Target, the Paenibacillus phage tail assembly chaperone (TAC): MEIKLKVEGKDTTFTQGFISGLMFRRTLEIQKKFDGKIDETTLDAMVDYVVDLFDKQFNRDTFYRGVDARVLLPTITNCINEVVNGASDAVGTDPDAPNV

Starting binder, a nanobody numbered sequentially along its chain: EVQLLESGGGLVQPGGSLRLSCAASGRTRSTNAMGWFRQAPGKGREFVATIFLVLGITYYGDSVKGRFTISRDNSKNTAYLQMNSLRAEDTAVYYCAAGGPNPPPQDEEEAYAYWGQGTQVTVSS

Backbone model:
């Protein structure tokens, strides 16, 4: 999984190839607790989740400075989607994949 | 590859309602958002609405905000667009769209990798 942030004026790509069972469980808790409302507290908690998901390769301030405001929430939801649906498909059940 | 099949278009009187459906099939695991664009004759495509499937966060174009509602059914891989208080200016071909990971802004066509064939909505007295 990857995320692109603008760091000191440069597009920088951060990668995460390992999603721990602890982070997967935390991801499910976010889905369960989300009530449809975004405020500063909820947004900061989601950003802290992304920071932890990427092993603190960047911090909260770096994330907020480096992401375009128009894609702030989409960037966070993409991370959640990749954890939830990537782990769900870990058993290799791709409907389009040939069985050979 | 994701295939999108729109339904629910038709002819309706001003002030009426329609509900559009978009069923997704194929490799839907990487689809993070589903949305609608529309194109009136002689005009470019206009963003209507999108929903992010994991948390259900929604976005609307200014011209439809308050009249249209986007929703999803997790069990059917289907998005719905409820269109209320329809006006003649809502007449267009409505296209379902689905986005992949790391998209551009959700109101841009470039955010969406997969497109349906479109369904006609006509609002006329």
């Amino acid at each position: 999984m990857e995320i692109k942030l603008k760091v000191e004026g440069k597009d920088t790509t951060f990668t995460q190839g390992f999603i721990s069972g602890l982070m997967f469980r935390r991801t499910l808790e976010i889905q369960k607790k989300f009530d449809g409302k975004i405020d500063e507290t909820t947004l900061d908690a989601m950003v802290d989740y992304v920071v932890d998901l990427f092993d603190k390769q960047f911090n909260r301030d770096t994330f907020y400075r480096g992401v375009d405001a128009r894609v702030l929430l989409p960037t966070i939801t993409n991370c959640i989607n990749e954890v939830v649906n990537g782990a769900s498909d870990a058993v290799g059940t791709d409907p389009d994949a040939p069985n050979v | 590859e994701v295939q999108l099949l729109e339904s629910g278009g038709g002819l309706v009187q001003p002030g009426g309602s329609l509900r559009l459906s978009c069923a997704a099939s194929g490799r839907t695991r990487s689809t993070n958002a589903m949305g609608w664009f529309r194109q009136a004759p002689g005009k470019g495509r206009e963003f209507v609405a999108t929903i992010f499937l994991v948390l259900g966060i929604t976005y609307y174009g200014d011209s439809v905000k308050g009249r249209f509602t986007i929703s999803r059914d997790n069990s059917k891989n289907t998005a719905y667009l409820q269109m209320n208080s329809l006006r003649a200016e809502d007449t267009a071909v409505y296209y379902c769209a689905a986005g992949g990971p790391n998209p551009p802004p959700q109101d841009e066509e470039e955010a969406y990798a997969y497109w349906g064939q479109g369904t006609q909505v006509t609002v006329s007295s």

The site is mostly helical. The binder's CDR1 meets target Asn81 and Asp89. CDR2 covers a largely nonpolar patch formed by target Gln31, Phe34, Pro74, Thr77 and Ile80, while CDR3 reaches a target loop at Arg70 and Val71.

All structures and binding effects here are model predictions, and experiments might show something different. Every replacement is in the binder, and each trial is compared with the baseline, the best design so far.

In the starting design, binder Asn32 rests against target Asn81, and binder Pro105 against target Arg70 and Val71. Does p.Asn32Lys + p.Pro105Phe reduce affinity?

Result: Yes, predicted affinity falls sharply. No reliable pose emerges, so the new contacts are unknown. Both side chains grow, and either may crowd the interface.

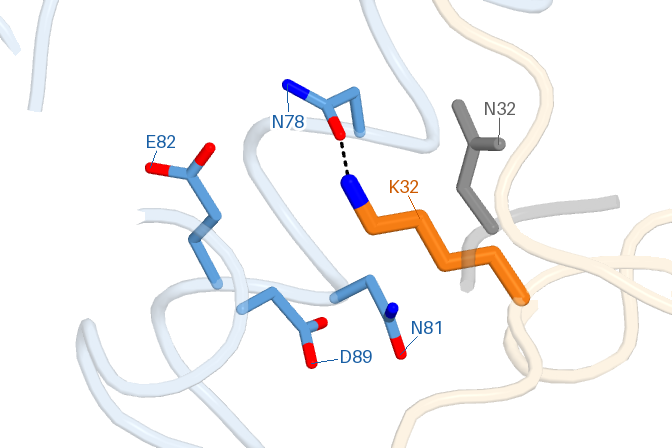
The p.Asn32Lys replacement near target Asn78 and Asn81, with the old side chain gray, the new one orange and target residues blue. Each close-up shows one of several predicted models, with close polar atoms joined by dashes; the text counts only contacts that most of the models share.

Binder Leu55 lies against target Gln31, Phe34, Thr77 and Ile80, Asn32 meets target Asn81, and Pro104 grazes target Val71. Can you tell me whether p.Asn32Phe + p.Leu55Tyr + p.Pro104Val makes a weaker binder?

Result: Yes, a much weaker one by prediction, with no dependable placement. Rings at 32 and 55 may be too bulky, though the replacements cannot be judged separately.

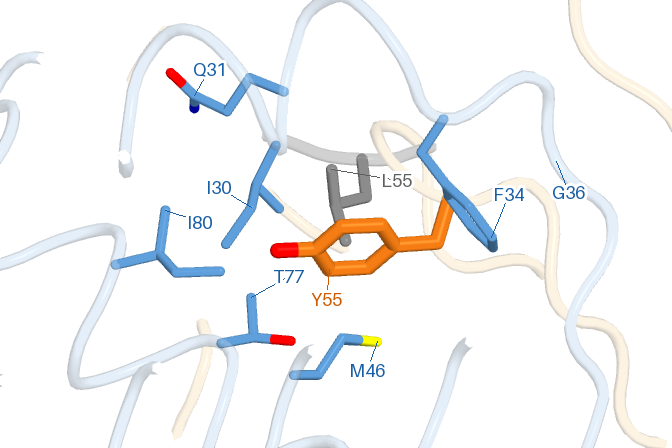
The p.Leu55Tyr replacement among target Gln31, Phe34, Thr77 and Ile80.

Binder Val54 sits on target Ile80 and Asn81, the latter shared with binder Asn32. Would p.Asn32Asp + p.Val54Tyr disrupt binding?

Result: Yes, modelled binding is badly disrupted and the pose is uncertain. A charge at 32 or a large ring at 54 could each fit poorly against this helix.

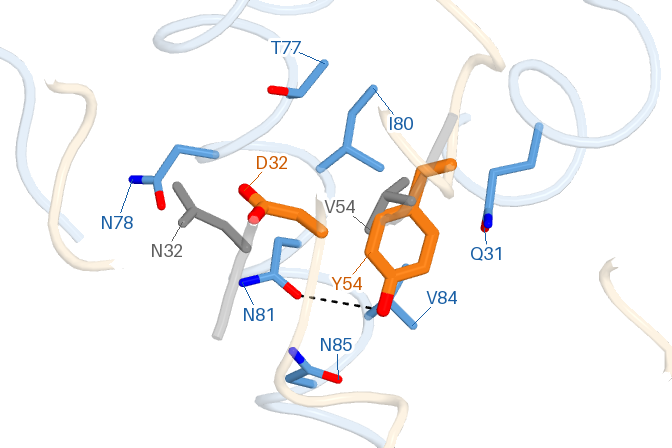
The p.Asn32Asp + p.Val54Tyr replacements near target Asn78, Ile80 and Asn81.

Now take binder Asn32 alone, still against target Asn81. Is p.Asn32Ile expected to keep, gain or lose binding?

Result: It is likely to lose binding. Ile32 contacts target Asn78 and Asn81, while binder Leu55 trades target Thr77 for Met46. Isoleucine's side chain cannot hydrogen-bond, which may make it a poor neighbor for these amides.

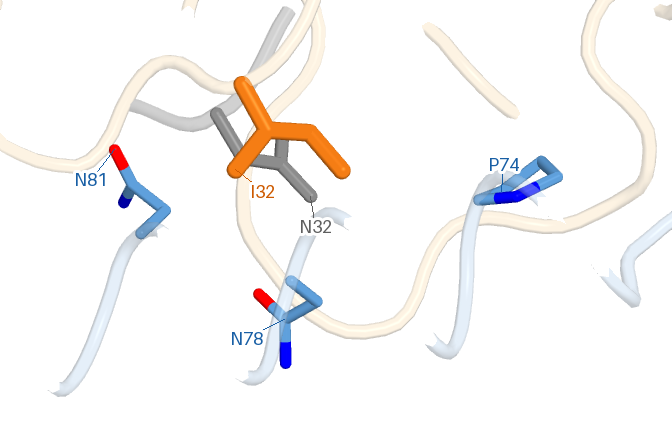
The p.Asn32Ile replacement beside target Asn78 and Asn81.

Binder Ser30 brushes target Asn81, Tyr59 skims target Leu73 and Pro74, and Leu55 occupies the patch by target Phe34. Does p.Ser30Thr + p.Leu55Val + p.Tyr59Arg leave affinity intact?

Result: Yes, computed affinity is about the same, and the baseline stays. All three new side chains touch only lightly, and binder Ile57 loses target Phe34. New contacts may compensate: binder Phe52 with target Leu73, Gln106 with target Pro74, and a Val54 backbone hydrogen bond to target Gln31.

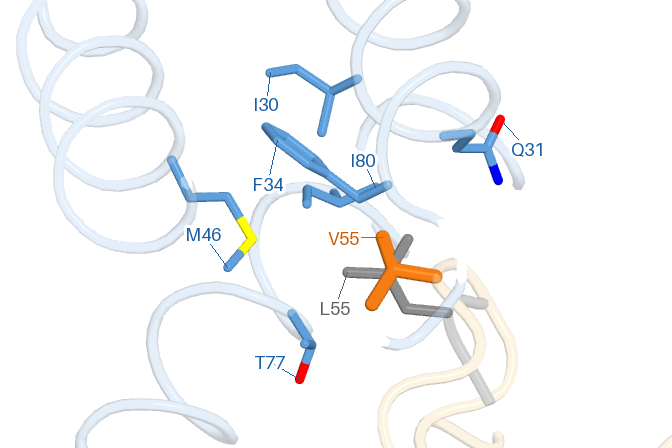
The p.Leu55Val replacement near target Ile30, Phe34, Thr77 and Ile80.

Binder Phe52 covers target Pro74 and Thr77, and Pro103 just reaches target Val71. Does p.Phe52His + p.Pro103His reduce affinity?

Result: Yes, the predicted drop is large, and no trustworthy pose remains. A polar ring may suit the nonpolar surface under 52 poorly, but His103 could also be responsible.

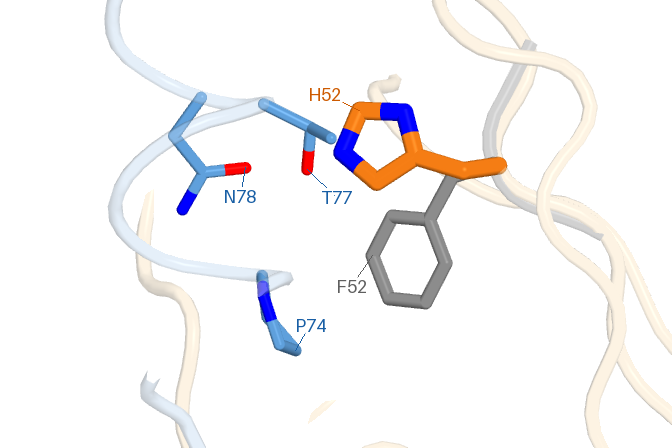
The p.Phe52His replacement, overlaid on the baseline pose near target Pro74 and Thr77.

Stay with binder Phe52, on target Pro74 and Thr77. Would you say p.Phe52Leu makes a weaker binder?

Result: No, it is predicted to be stronger, and it becomes the baseline. Leu52 keeps both partners and adds target Leu73, while binder Gln106 settles on target Pro74. A smaller, branched hydrophobic side chain probably fits this helix better than a flat ring.

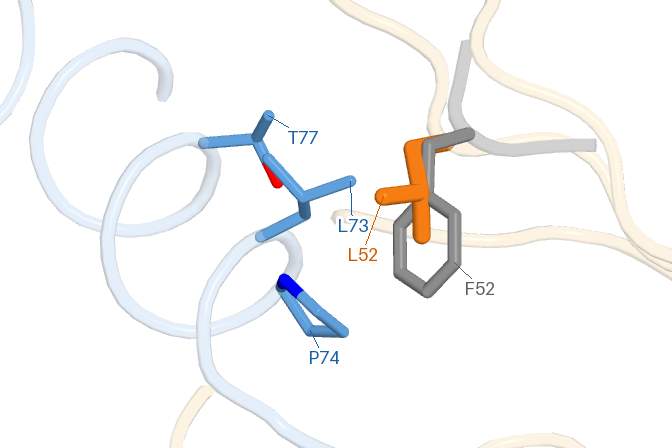
The p.Phe52Leu replacement against target Leu73, Pro74 and Thr77.

In this baseline, binder Arg29 forms a salt bridge with target Asp89 and a backbone hydrogen bond to target Asn81. Binder Asn32 lies on target Asn78, and Gly26 has no steady partner. Would p.Gly26Ile + p.Arg29Ile + p.Asn32Asp disrupt binding?

Result: Yes, severely in the model, which cannot place the binder reliably. Removing a positive charge and adding a negative one plausibly hurts near target Glu82 and Asp89.

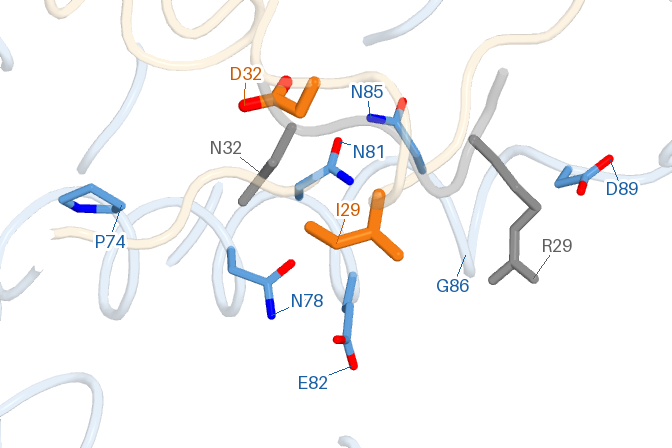
The p.Arg29Ile + p.Asn32Asp replacements, overlaid on the baseline pose near target Asn78, Asn81 and Asp89.

Binder Leu55 now touches target Met46 as well as its original partners, Ser30 grazes target Asn81, and Asn32 meets target Asn78. Should we expect p.Ser30Thr + p.Asn32Gly + p.Leu55Ile to keep, gain or lose binding?

Result: A large loss is expected, without a credible pose. Glycine removes the amide at 32 and isoleucine moves the branch at 55; either could matter.

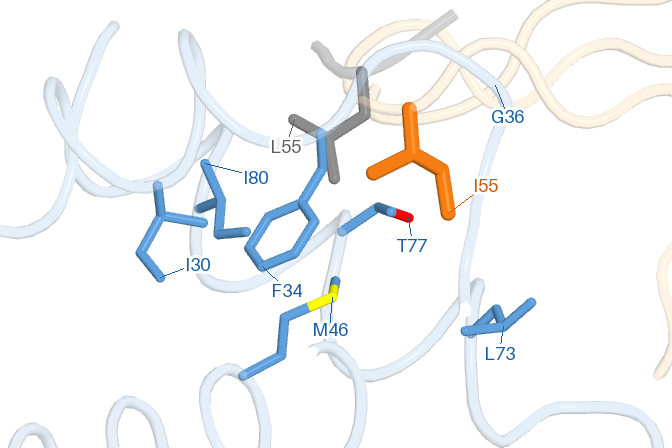
The p.Leu55Ile replacement near target Phe34, Met46, Thr77 and Ile80.

Binder Tyr59 skims target Leu73 and Pro74, Pro101 makes a backbone hydrogen bond to target Asn78, and Pro103 brushes target Val71 and Pro74. Does p.Tyr59Trp + p.Pro101Leu + p.Pro103Ser leave affinity intact?

Result: Yes, predicted affinity holds, and the baseline stands. Trp59 presses on target Leu73 and Pro74, perhaps offsetting the lost contacts at 101 and 103 and the loss of binder Arg29's salt bridge.

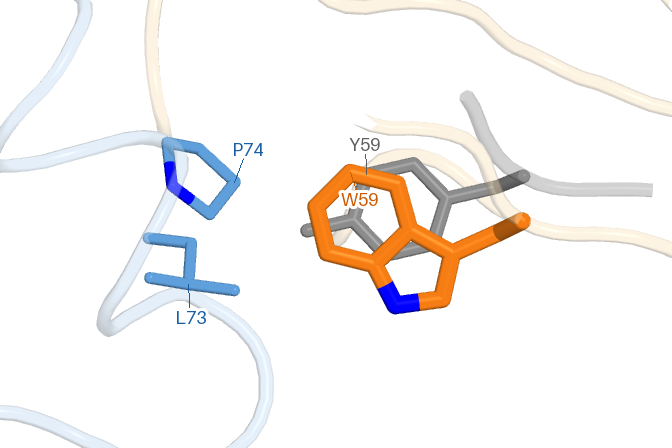
The p.Tyr59Trp replacement beside target Leu73 and Pro74.

Binder Ser30 makes only a glancing contact with target Asn81. Does p.Ser30Thr by itself reduce affinity?

Result: No, computed affinity is essentially unchanged, so serine stays. Threonine makes the same faint contact, suggesting that its extra methyl group has little to do.

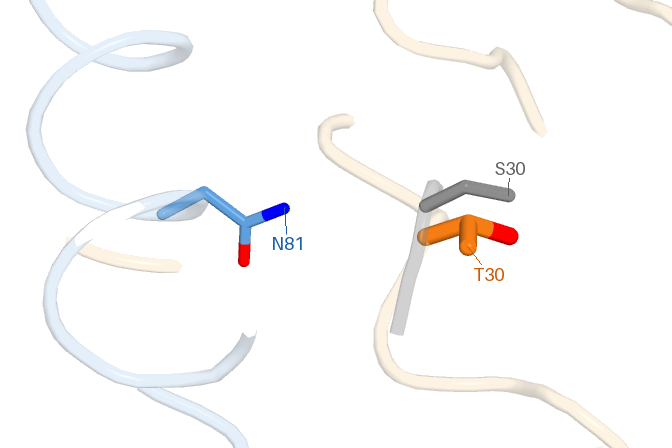
The p.Ser30Thr replacement beside target Asn81.

Binder Asn32 rests on target Asn78, Leu55 spans the patch from target Gln31 to Ile80, and Pro104 grazes target Val71. Does p.Asn32Lys + p.Leu55Ile + p.Pro104Ile give a weaker binder?

Result: Yes, far weaker by prediction. Lys32 hydrogen-bonds to target Asn78, and Ile104 touches only lightly. Ile55 gains a backbone hydrogen bond with target Gly36 but keeps only Met46 of its old partners, and binder Ile57 loses target Phe34. The new bonds may not repay the lost packing.

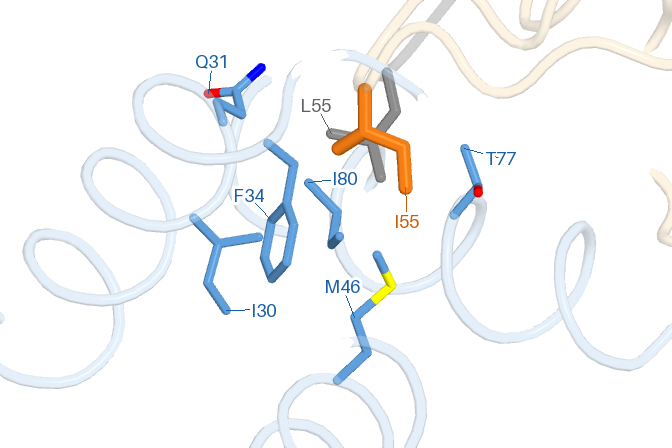
The p.Leu55Ile replacement with target Gln31, Phe34, Met46 and Ile80.

Binder Leu52 sits on target Leu73, Pro74 and Thr77, with Tyr59 lightly touching the first two. Would p.Leu52Arg + p.Tyr59Glu disrupt binding?

Result: Yes, predicted binding suffers greatly, and no pose is convincing. Placing charges against this nonpolar surface probably costs hydration with little in return.

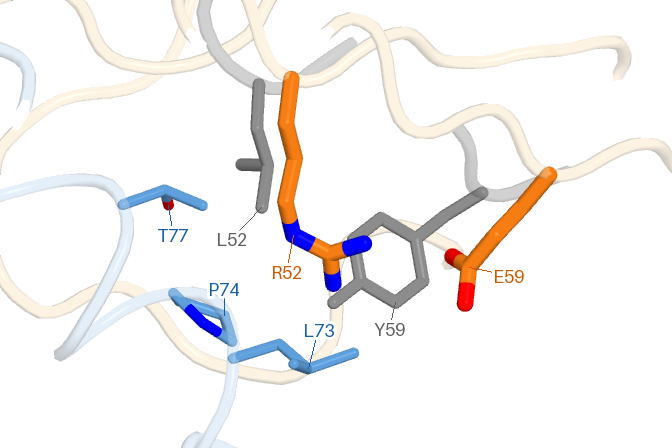
The p.Leu52Arg + p.Tyr59Glu replacements near target Leu73, Pro74 and Thr77.

Binder Arg27, in CDR1, has no lasting contact with the target. Is p.Arg27Tyr expected to keep, gain or lose binding?

Result: It is likely to keep it, and is not carried forward. Tyr27 reaches target Pro95, near the end of the chain, a peripheral contact that seems to add little.

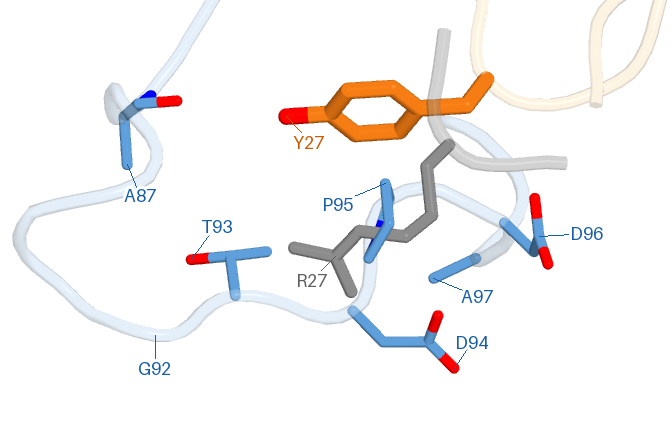
The p.Arg27Tyr replacement near target Asp94, Pro95 and Asp96.

Binder Thr31 brushes target Asn81, and Pro104 brushes target Val71. Does p.Thr31Ile + p.Pro104Gly leave affinity intact?

Result: Predicted affinity actually increases, and both replacements join the baseline. The new residues still touch only lightly, but binder Asn32 now hydrogen-bonds to target Asn78, and binder Pro103 meets target Thr75. The benefit may come through these neighbors, and neither replacement can be credited alone.

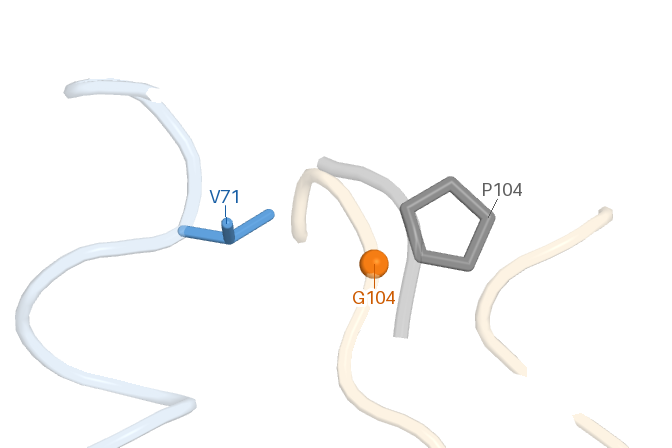
The p.Pro104Gly replacement near target Val71.

Binder Leu55 holds the patch by target Phe34, Ile57 lies on target Phe34 and Leu73, and Tyr59 skims target Leu73 and Pro74. Does p.Leu55Val + p.Ile57Pro + p.Tyr59Asp reduce affinity?

Result: Yes, modelled affinity drops steeply, and the pose shifts. Val55 loses target Gln31, Met46 and Ile80 despite a new backbone bond to Gly36. Pro57 trades target Phe34 for Ile38, and Asp59 has no steady partner. Since Val55 is tolerated in an earlier combination, suspicion falls on proline's backbone constraint, aspartate's charge or the three together.

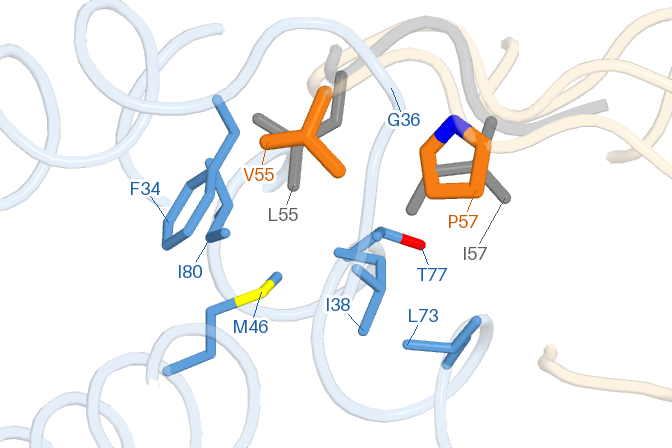
The p.Leu55Val + p.Ile57Pro replacements near target Phe34, Ile38, Leu73 and Thr77.

Binder Gly104 grazes target Val71 and Pro74. Can you tell me whether p.Gly104Met makes a weaker binder?

Result: Not weaker, just equivalent by prediction, so glycine stays. Met104 touches the same residues as faintly, while binder Asn32 moves its hydrogen bond from target Asn78 to Thr77. Glycine's special flexibility therefore seems unnecessary here.

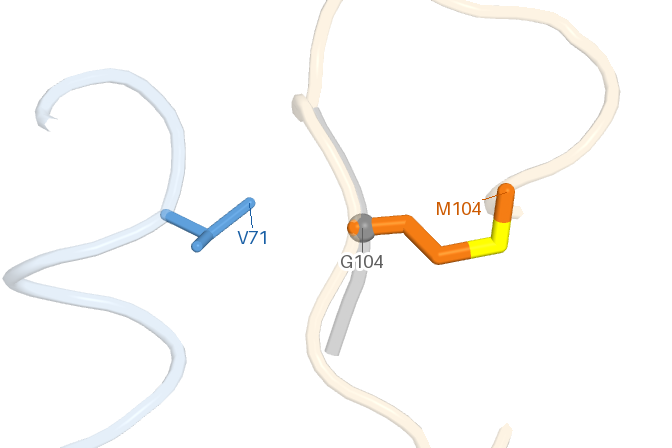
The p.Gly104Met replacement near target Val71.

Binder Arg29 contacts target Asn81, Asn85, Asp89 and Asp94, while Leu52 and Leu55 cover the nonpolar patch on either side of target Thr77. Would p.Arg29Tyr + p.Leu52Tyr + p.Leu55Tyr disrupt binding?

Result: Yes, the computed loss is large, and the binder has no settled position. The rings may overfill the leucines' places, and the positive charge near target Asp89 is gone too.

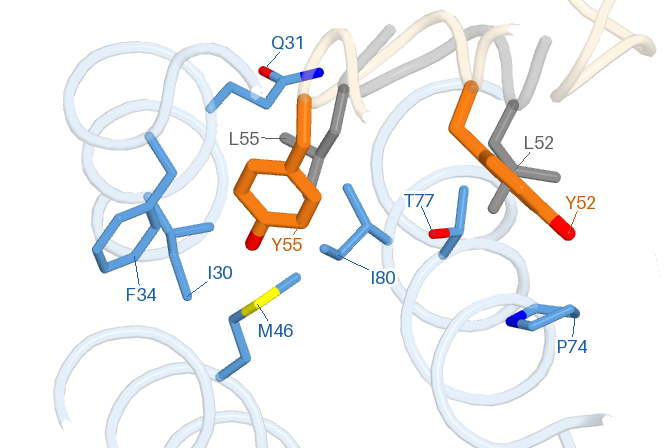
The p.Leu52Tyr + p.Leu55Tyr replacements near target Phe34, Pro74, Thr77 and Ile80.

In CDR3, binder Pro103 lies on target Pro74, Thr75 and Asn78, Gln106 meets target Pro74, and Glu109 has no steady partner. Is p.Pro103Val + p.Gln106Pro + p.Glu109Pro expected to keep, gain or lose binding?

Result: It is likely to gain binding, and all three enter the baseline. Val103 retains target Pro74 and Asn78, Pro106 retains Pro74, and Pro109 stays free, while binder Arg29 loses target Asn81 and Asn85. The contacts do not explain the gain; the new prolines may steady the loop.

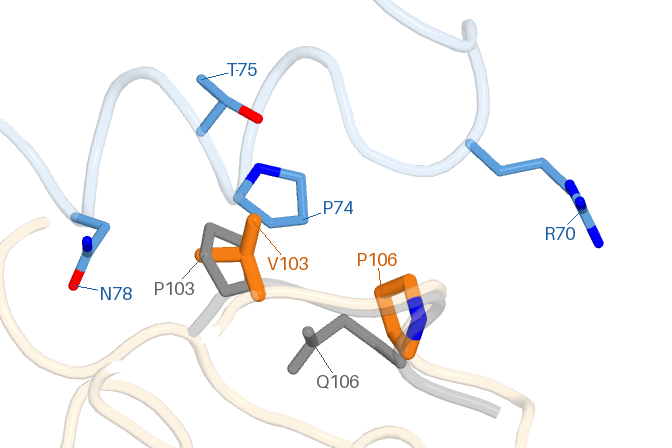
The p.Pro103Val + p.Gln106Pro replacements near target Pro74, Thr75 and Asn78.

The best design overall carries p.Thr31Ile + p.Phe52Leu + p.Pro103Val + p.Pro104Gly + p.Gln106Pro + p.Glu109Pro. It is predicted to bind far better than the starting design, with a confidently modelled interface.

Final sequence: EVQLLESGGGLVQPGGSLRLSCAASGRTRSINAMGWFRQAPGKGREFVATILLVLGITYYGDSVKGRFTISRDNSKNTAYLQMNSLRAEDTAVYYCAAGGPNVGPPDEPEAYAYWGQGTQVTVSS

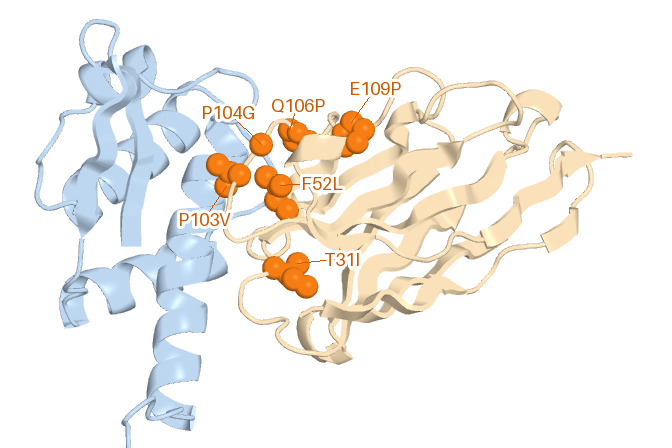
The whole final complex, with the target pale blue, the binder pale orange and side chains that differ from the start as orange spheres.

So what does this target want? The predictions favor medium-sized aliphatic side chains in CDR2. Binder Leu52, the only replacement to help on its own, covers target Leu73, Pro74 and Thr77. Binder Val54, Leu55 and Ile57 extend that cover across target Gln31, Phe34 and Ile80. In CDR3, compact nonpolar residues are favored: Val103 and Pro106 on target Pro74, and Pro105 on target Arg70 and Val71.

Around this core, the favored design places polar partners. Binder Asn32 and the backbone of Pro101 hydrogen-bond to target Asn78. Binder Arg29 pairs with target Asp89, and binder Glu108 with target Arg70, though Glu108 is never varied and one variant loses the Arg29 bridge without an overall predicted cost. Binder positions 27, 30 and 104 tolerate the single replacements tried.

The predictions argue most consistently against replacing Asn32, since every variant that does so fares worse. They also disfavor tyrosine at 54 or 55, isoleucine at 55, polar or charged side chains at 52, proline at 57 and acids at 59, although each of those warnings rests on combined replacements.